The target is methylated-DNA--[protein]-cysteine S-methyltransferase.

Target sequence: MGDFISKVLKIVKKIPKGKTTTYKKIAIKLGNPNLARAVGNALNKNPNPIKIPCHRVVRSNGFAGGYVSGTTRKIYLLKKEGIEFEGEKILNCVVSNV

Starting minibinder sequence: SMERRIIKIGVKIAKIYAKEIESFNIKELKAVKSFLNSVLNFIDRFMPRNGSDKEIEEYYEFLEDLYFDARDLIYEKKAKQ

Co-folded model of the target and the binder:
Amino acid sequence: MGDFISKVLKIVKKIPKGKTTTYKKIAIKLGNPNLARAVGNALNKNPNPIKIPCHRVVRSNGFAGGYVSGTTRKIYLLKKEGIEFEGEKILNCVVSNV
Amino acid sequence: SMERRIIKIGVKIAKIYAKEIESFNIKELKAVKSFLNSVLNFIDRFMPRNGSDKEIEEYYEFLEDLYFDARDLIYEKKAKQ
């Protein structure tokens, strides 16, 4: 696993149930806000989606965004954890400081 | 500036893609994503990062958002295969 991918997954592992962060916020934590796209790519290489909760990483525009098992599955998982939605958009912005 | 002109052309093309993006197949979406990535990388390399250029920041935001739209559509279409 690449060093960048490991750093991204370490941050994601710390996002608590019921909270989210964004691709851009993870990029900022890694020292460069221009890494949001690379963060998205790293999350797709997550070897353990049960233990590393990549579904808790959402878009800055408030939409849940994509997931390896589809957006509907991602929204279902987030709703089960207490996140409220209007369609595909998050209503209660509970953001982790990761 | 030449850099600004190049970026404006990229944004014009991206706006055309944005109108059709939901109808594209996976191959087309991958090409759109690659194009958007190239324009965003050009901005990363050649433009200030301090937020003072509101026009460039708006272009970056639009291009990045569309990049994630394309990415998300690829995953959605793959999940249905």

Every structure and binding effect here is inferred by computation, not observed in an experiment.

## Step 1: E64R, D65N, D72A

The binder's Glu64 pairs with target Lys24, while its Asp65 and Asp72 form salt bridges with target Arg59. Do E64R, D65N and D72A together compromise binding?

Yes, predicted binding is severely compromised, and no reliable pose emerges. Stripping acids from a face that meets basic residues is the likely cause, though no single mutation can be blamed. The starting design remains the incumbent, the best so far.

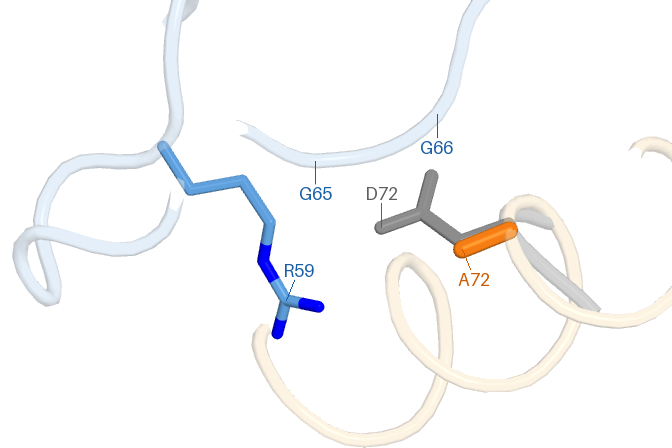
D72A is overlaid on the earlier pose near target Arg59, Gly65 and Gly66, with the old side chain gray, the new one orange and target residues blue. Here and below, any dashes link polar atoms that lie close in one sampled model; some don't hold up in repeat predictions, and the text doesn't count them.

## Step 2: F68I

The binder's Phe68 nestles among target Tyr23, Ala36, Arg37 and Arg59. Were the binder to carry F68I, how would it fare?

Likely far worse than the incumbent, with no dependable placement on the target. Isoleucine is also hydrophobic, but its shorter, branched shape probably cannot replace the flat ring.

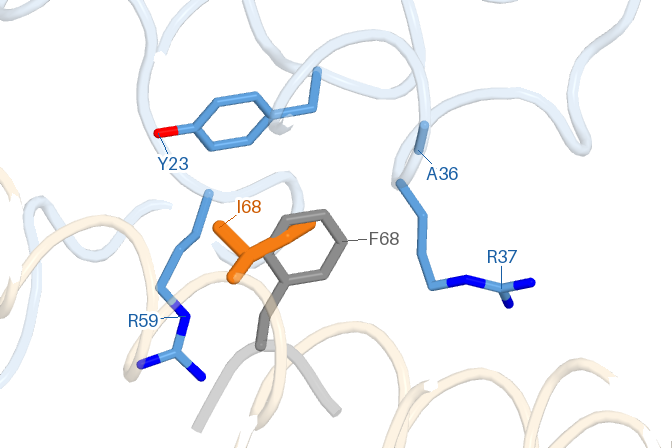
F68I is shown among target Tyr23, Ala36, Arg37 and Arg59.

## Step 3: N37Q

On the binder's second helix, Asn37 hydrogen-bonds to target Arg37. Is N37Q affinity-enhancing, affinity-reducing or affinity-neutral?

Affinity-reducing, by prediction. Glutamine keeps the bond and rests against target Arg37, which also gains a salt bridge from binder Glu64. These contacts do not explain the decline.

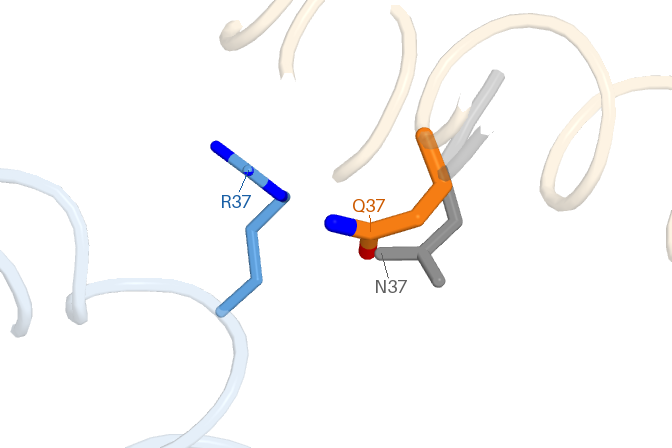
N37Q appears beside target Arg37.

## Step 4: F68Y, R71H, Y75F

Along the third helix from Phe68 and its pocket, binder Arg71 hydrogen-bonds to target Gly40 and Asn44, and binder Tyr75 to that same asparagine. Could you say whether F68Y, R71H and Y75F make a favourable change?

No, the prediction is strongly unfavourable, and the pose is uncertain. The added hydroxyl may crowd the pocket, while the other mutations may cost hydrogen bonds.

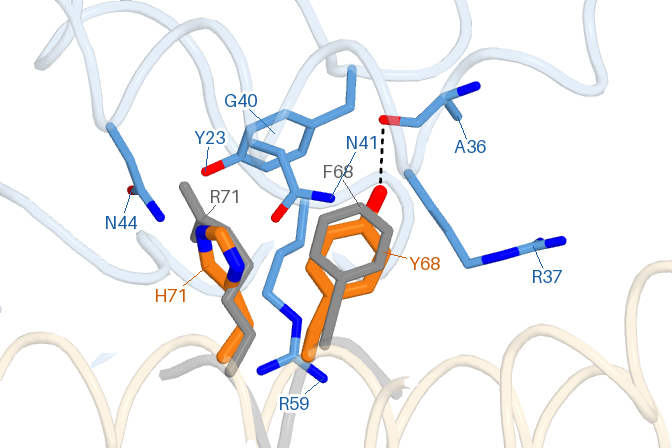
F68Y and R71H are shown with target Tyr23, Arg37, Gly40, Asn44 and Arg59.

## Step 5: R71T

The binder's Arg71 reaches both the backbone of target Gly40 and target Asn44. Can R71T alone be regarded as beneficial?

No, it is computed to be detrimental. Threonine makes no lasting contact and is probably too short to span the gap. Binder Asp65 also loses its bond to target Asn61, and binder Phe68 its contact with target Arg37.

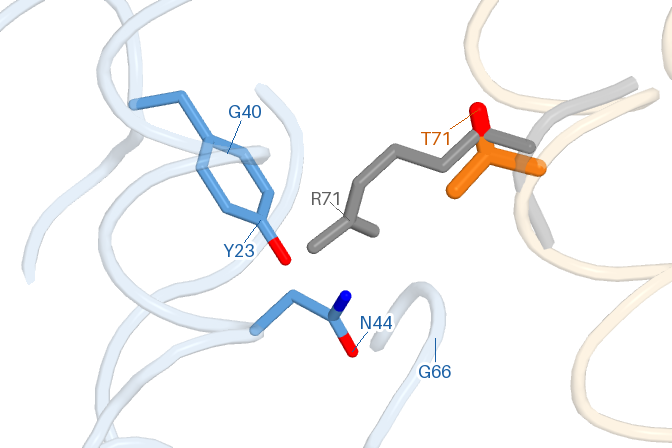
R71T appears with target Tyr23, Gly40, Asn44 and Gly66.

## Step 6: E76D

Near the end of the third helix, binder Glu76 hydrogen-bonds to the backbone of target Thr71. Which direction does binding move with E76D?

Upward, in the prediction. Aspartate keeps the backbone bond and also bonds to the threonine's side chain, although binder Arg71 stops leaning on target Gly40. The shorter acid seems to position its carboxylate better. This design becomes the incumbent, carrying E76D forward.

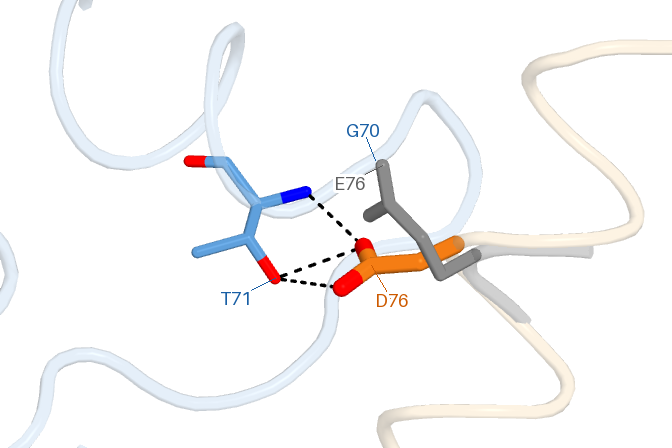
E76D is shown beside target Gly70 and Thr71.

## Step 7: L40I, D65T, Y75W

Binder Leu40 touches target Arg37, binder Asp65 engages target Arg59 and Asn61, and binder Tyr75 lies against target Asn44, Gly66 and Tyr67. Do L40I, D65T and Y75W compromise binding?

Yes, modelled binding weakens. Isoleucine preserves its contact, and tryptophan trades target Gly66 for Val68. Threonine retains the backbone bond to Arg59 but loses the salt bridge and the Asn61 bond, plausibly the main cost.

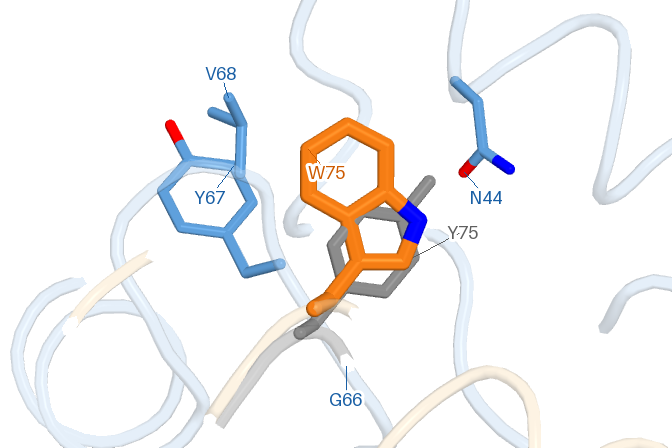
Y75W appears with target Asn44, Gly66, Tyr67 and Val68.

## Step 8: D65E, F68Y, D76S

The binder's Asp65 and Phe68 both meet target Arg59, and its Asp76 holds target Thr71. With D65E, F68Y and D76S, how would it fare?

Likely far worse than the incumbent, and no clear binding mode is found. Glutamate preserves charge but changes reach, tyrosine adds a hydroxyl, and serine removes a carboxylate. Any of these could contribute.

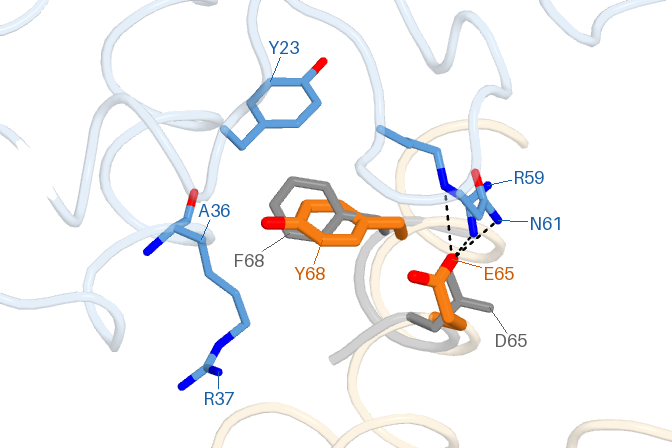
F68Y and D65E are shown with target Tyr23, Ala36, Arg37, Arg59 and Asn61.

## Step 9: R71Q, D72E, Y75T

Binder Arg71 and Tyr75 bond to target Asn44, while binder Asp72 pairs with target Arg59 and lies against Gly65 and Gly66. How would you categorise the effect of R71Q, D72E and Y75T on affinity?

It is predicted to be affinity-reducing. Glutamine and threonine only graze the target. Glutamate keeps the salt bridge and bonds to target Thr71, but loses the Gly66 backbone bond and approaches target Glu88. Lost contact and charge repulsion may both matter.

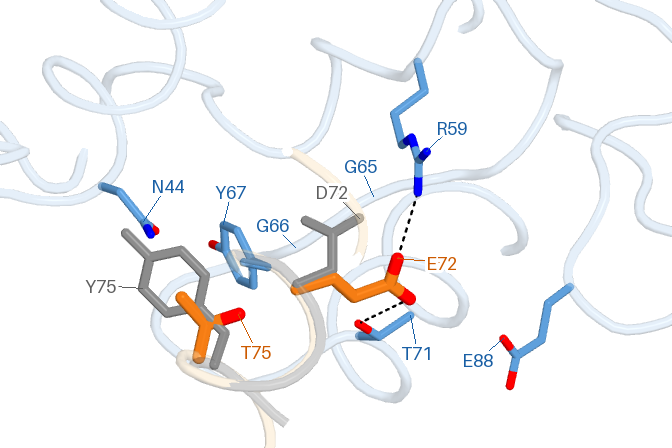
D72E and Y75T appear with target Asn44, Arg59, Gly66, Thr71 and Glu88.

## Step 10: R5E

Arg5, on the binder's first helix, has no sustained contact with the target. Could you say whether R5E is favourable?

It is computed to be about neutral, and the incumbent stays. Glutamate makes no sustained contact either, which probably explains why the charge reversal is tolerated.

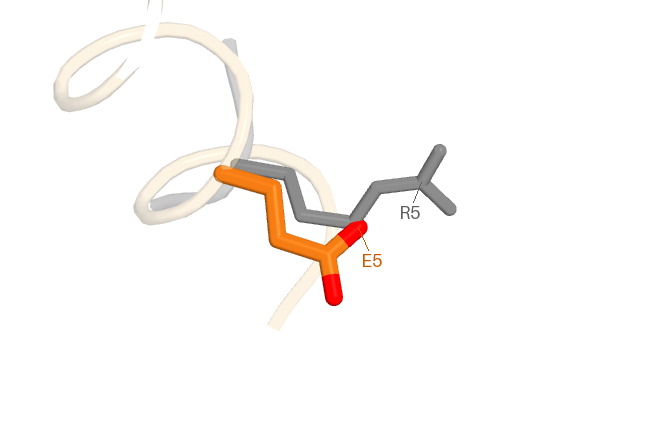
R5E is shown with no target residue near enough to draw.

## Step 11: E64A, D65I, A79N

Binder Glu64 and Asp65 pair with target Lys24 and Arg59 respectively, and binder Ala79 brushes target Ser69 and Gly70. Can E64A, D65I and A79N be regarded as beneficial?

No, they are predicted to be highly detrimental, leaving the pose unresolved. Nonpolar side chains cannot form those salt bridges, which may account for the drop.

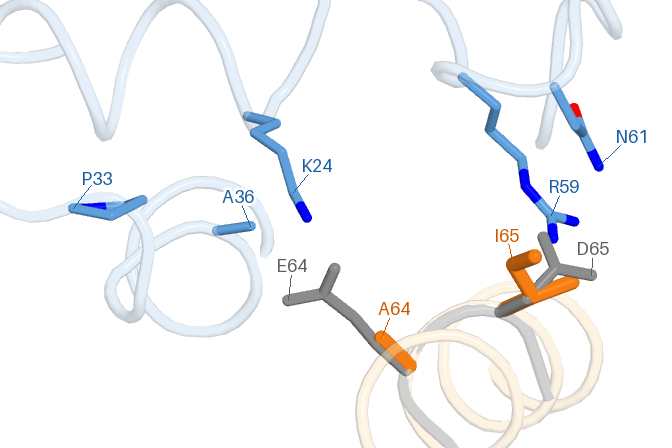
D65I and E64A are overlaid on the earlier pose near target Lys24, Arg59 and Asn61.

## Step 12: N37L, L40N, F68Y

The binder's Asn37, Leu40 and Phe68 all touch target Arg37. Which way does binding move with N37L, L40N and F68Y?

Sharply downward, by prediction, with no trustworthy pose. Exchanging polar and nonpolar side chains may disturb the arginine's surroundings. F68Y again accompanies a large loss, but has not been tested alone.

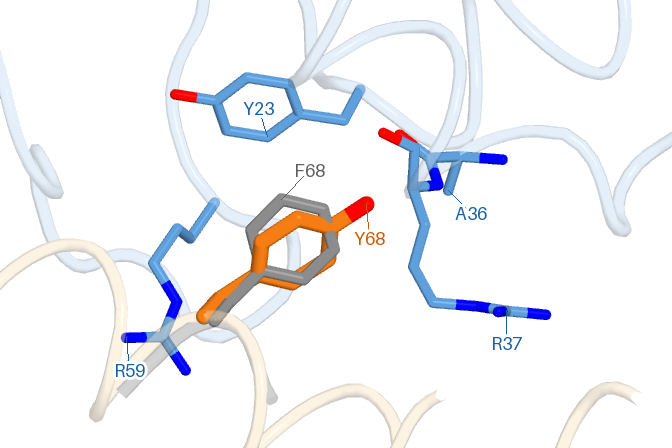
F68Y is overlaid on the earlier pose among target Tyr23, Ala36, Arg37 and Arg59.

## Step 13: D69Y

Binder Asp69 forms a salt bridge with target Arg59. Does D69Y compromise binding?

Yes, computed binding falls steeply. Tyrosine scarcely meets Arg59, and binder Arg71 loses its bond to target Asn44. This lone mutation suggests that the site needs a compact acid, though lost charge and added bulk cannot be separated.

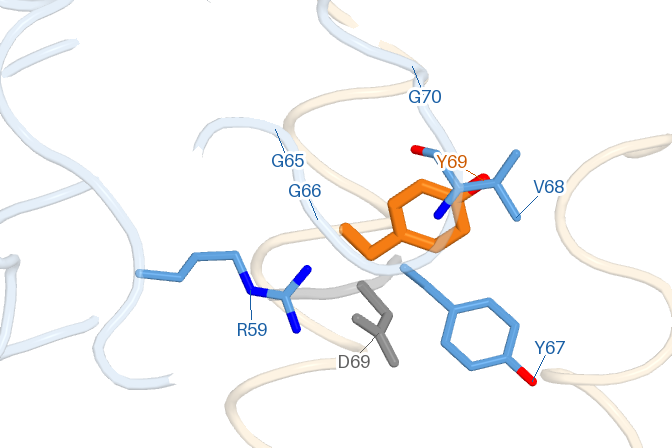
D69Y appears with target Arg59, Gly65, Gly66, Tyr67, Val68 and Gly70.

## Step 14: D44N, Y60L, D65S

Binder Asp44 and Tyr60 make polar contacts with target Arg37, as binder Asp65 does with target Arg59 and Asn61. Were the binder to carry D44N, Y60L and D65S, how would it fare?

Likely far worse than the incumbent, and it cannot be placed with confidence. Weakening the hold on both arginines at once may be too costly.

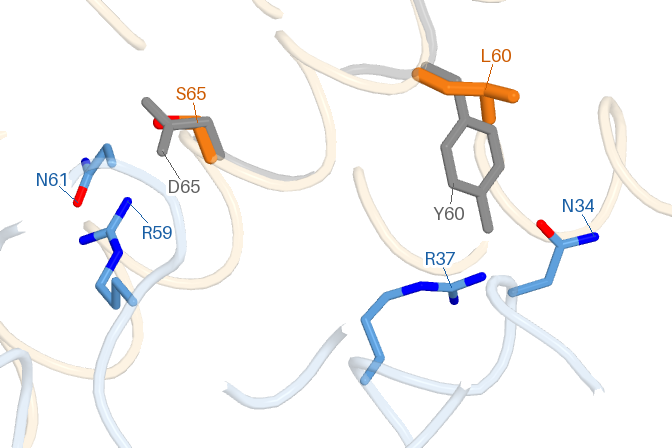
D65S and Y60L are overlaid on the earlier pose near target Asn34, Arg37, Arg59 and Asn61.

## Step 15: D44I, Y75L, K80N

Binder Asp44 bonds to target Asn34 and Arg37, binder Tyr75 bonds to target Asn44, and binder Lys80 has no stable partner on the target. Do D44I, Y75L and K80N enhance affinity, reduce it or leave it unchanged?

They greatly enhance predicted affinity, and all three pass into the new incumbent. Isoleucine rests on target Asn34, leucine fits against target Asn44, Gly66, Tyr67 and Val68, and binder Asn80 stays unengaged. Target Arg37 loses its links to binder positions 44 and 60 but gains a backbone hydrogen bond with binder Asn37. Better nonpolar fit may outweigh the lost polar bonds, though no one mutation can claim the credit.

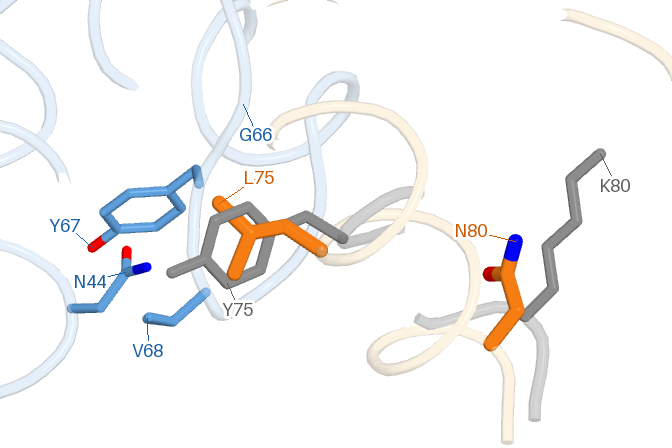
Y75L and K80N are shown with target Asn44, Gly66, Tyr67 and Val68.

## Step 16: D65Y, Y67Q, A79S

Binder Asp65 engages target Arg59 and Asn61, binder Tyr67 leans on target Arg37, and binder Ala79 touches target Ser69. Could you say whether D65Y, Y67Q and A79S are favourable?

No, the prediction is strongly unfavourable, and no convincing pose appears. Replacing the acid with a bulky ring is a plausible cause, as is removing the aromatic surface beside Arg37.

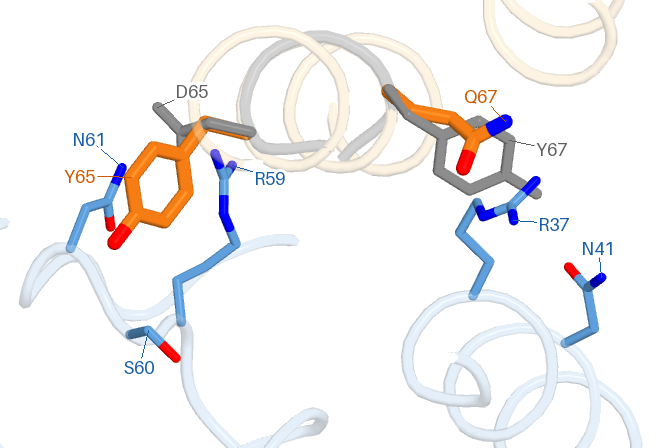
D65Y and Y67Q are overlaid on the earlier pose near target Arg37, Arg59 and Asn61.

## What the target wants

The best design comes from step 15 and carries D44I, Y75L, E76D and K80N. It is predicted to bind far better than the start, with a confidently modelled interface.

Final sequence: SMERRIIKIGVKIAKIYAKEIESFNIKELKAVKSFLNSVLNFIIRFMPRNGSDKEIEEYYEFLEDLYFDARDLILDKKANQ

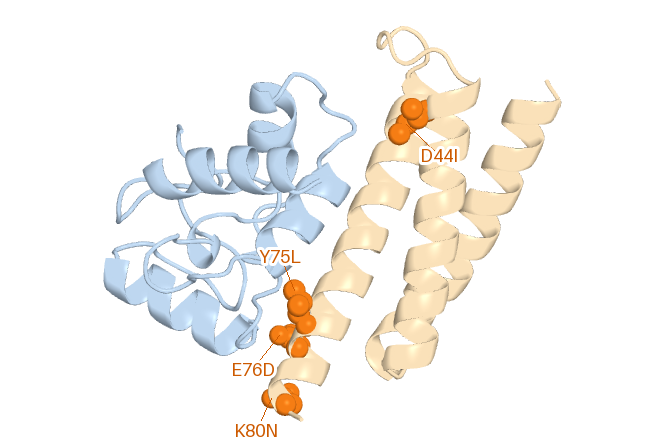
The final complex shows the target in pale blue and the binder in pale orange, with side chains that differ from the start as orange spheres.

The predictions favour a binder that surrounds target Arg59 with aspartates at positions 65, 69 and 72, and sets Phe68 against target Tyr23, Ala36, Arg37 and Arg59. Of those acids, only Asp69 is tested alone. The favoured design also meets target Arg37 with hydrogen bonds from Asn37 and Asn41 and with the surfaces of Leu40 and Tyr67.

Further along the binder, the predictions prefer a long arginine at 71, reaching target Gly40 and Asn44, and a short acid at 76, facing target Thr71. Aliphatic side chains at binder positions 44 and 75 look helpful, on evidence from a combined change.

They argue against removing the acids around target Arg59, reshaping binder Phe68, shortening binder Arg71 or lengthening binder Asn37, even when the substitution looks conservative.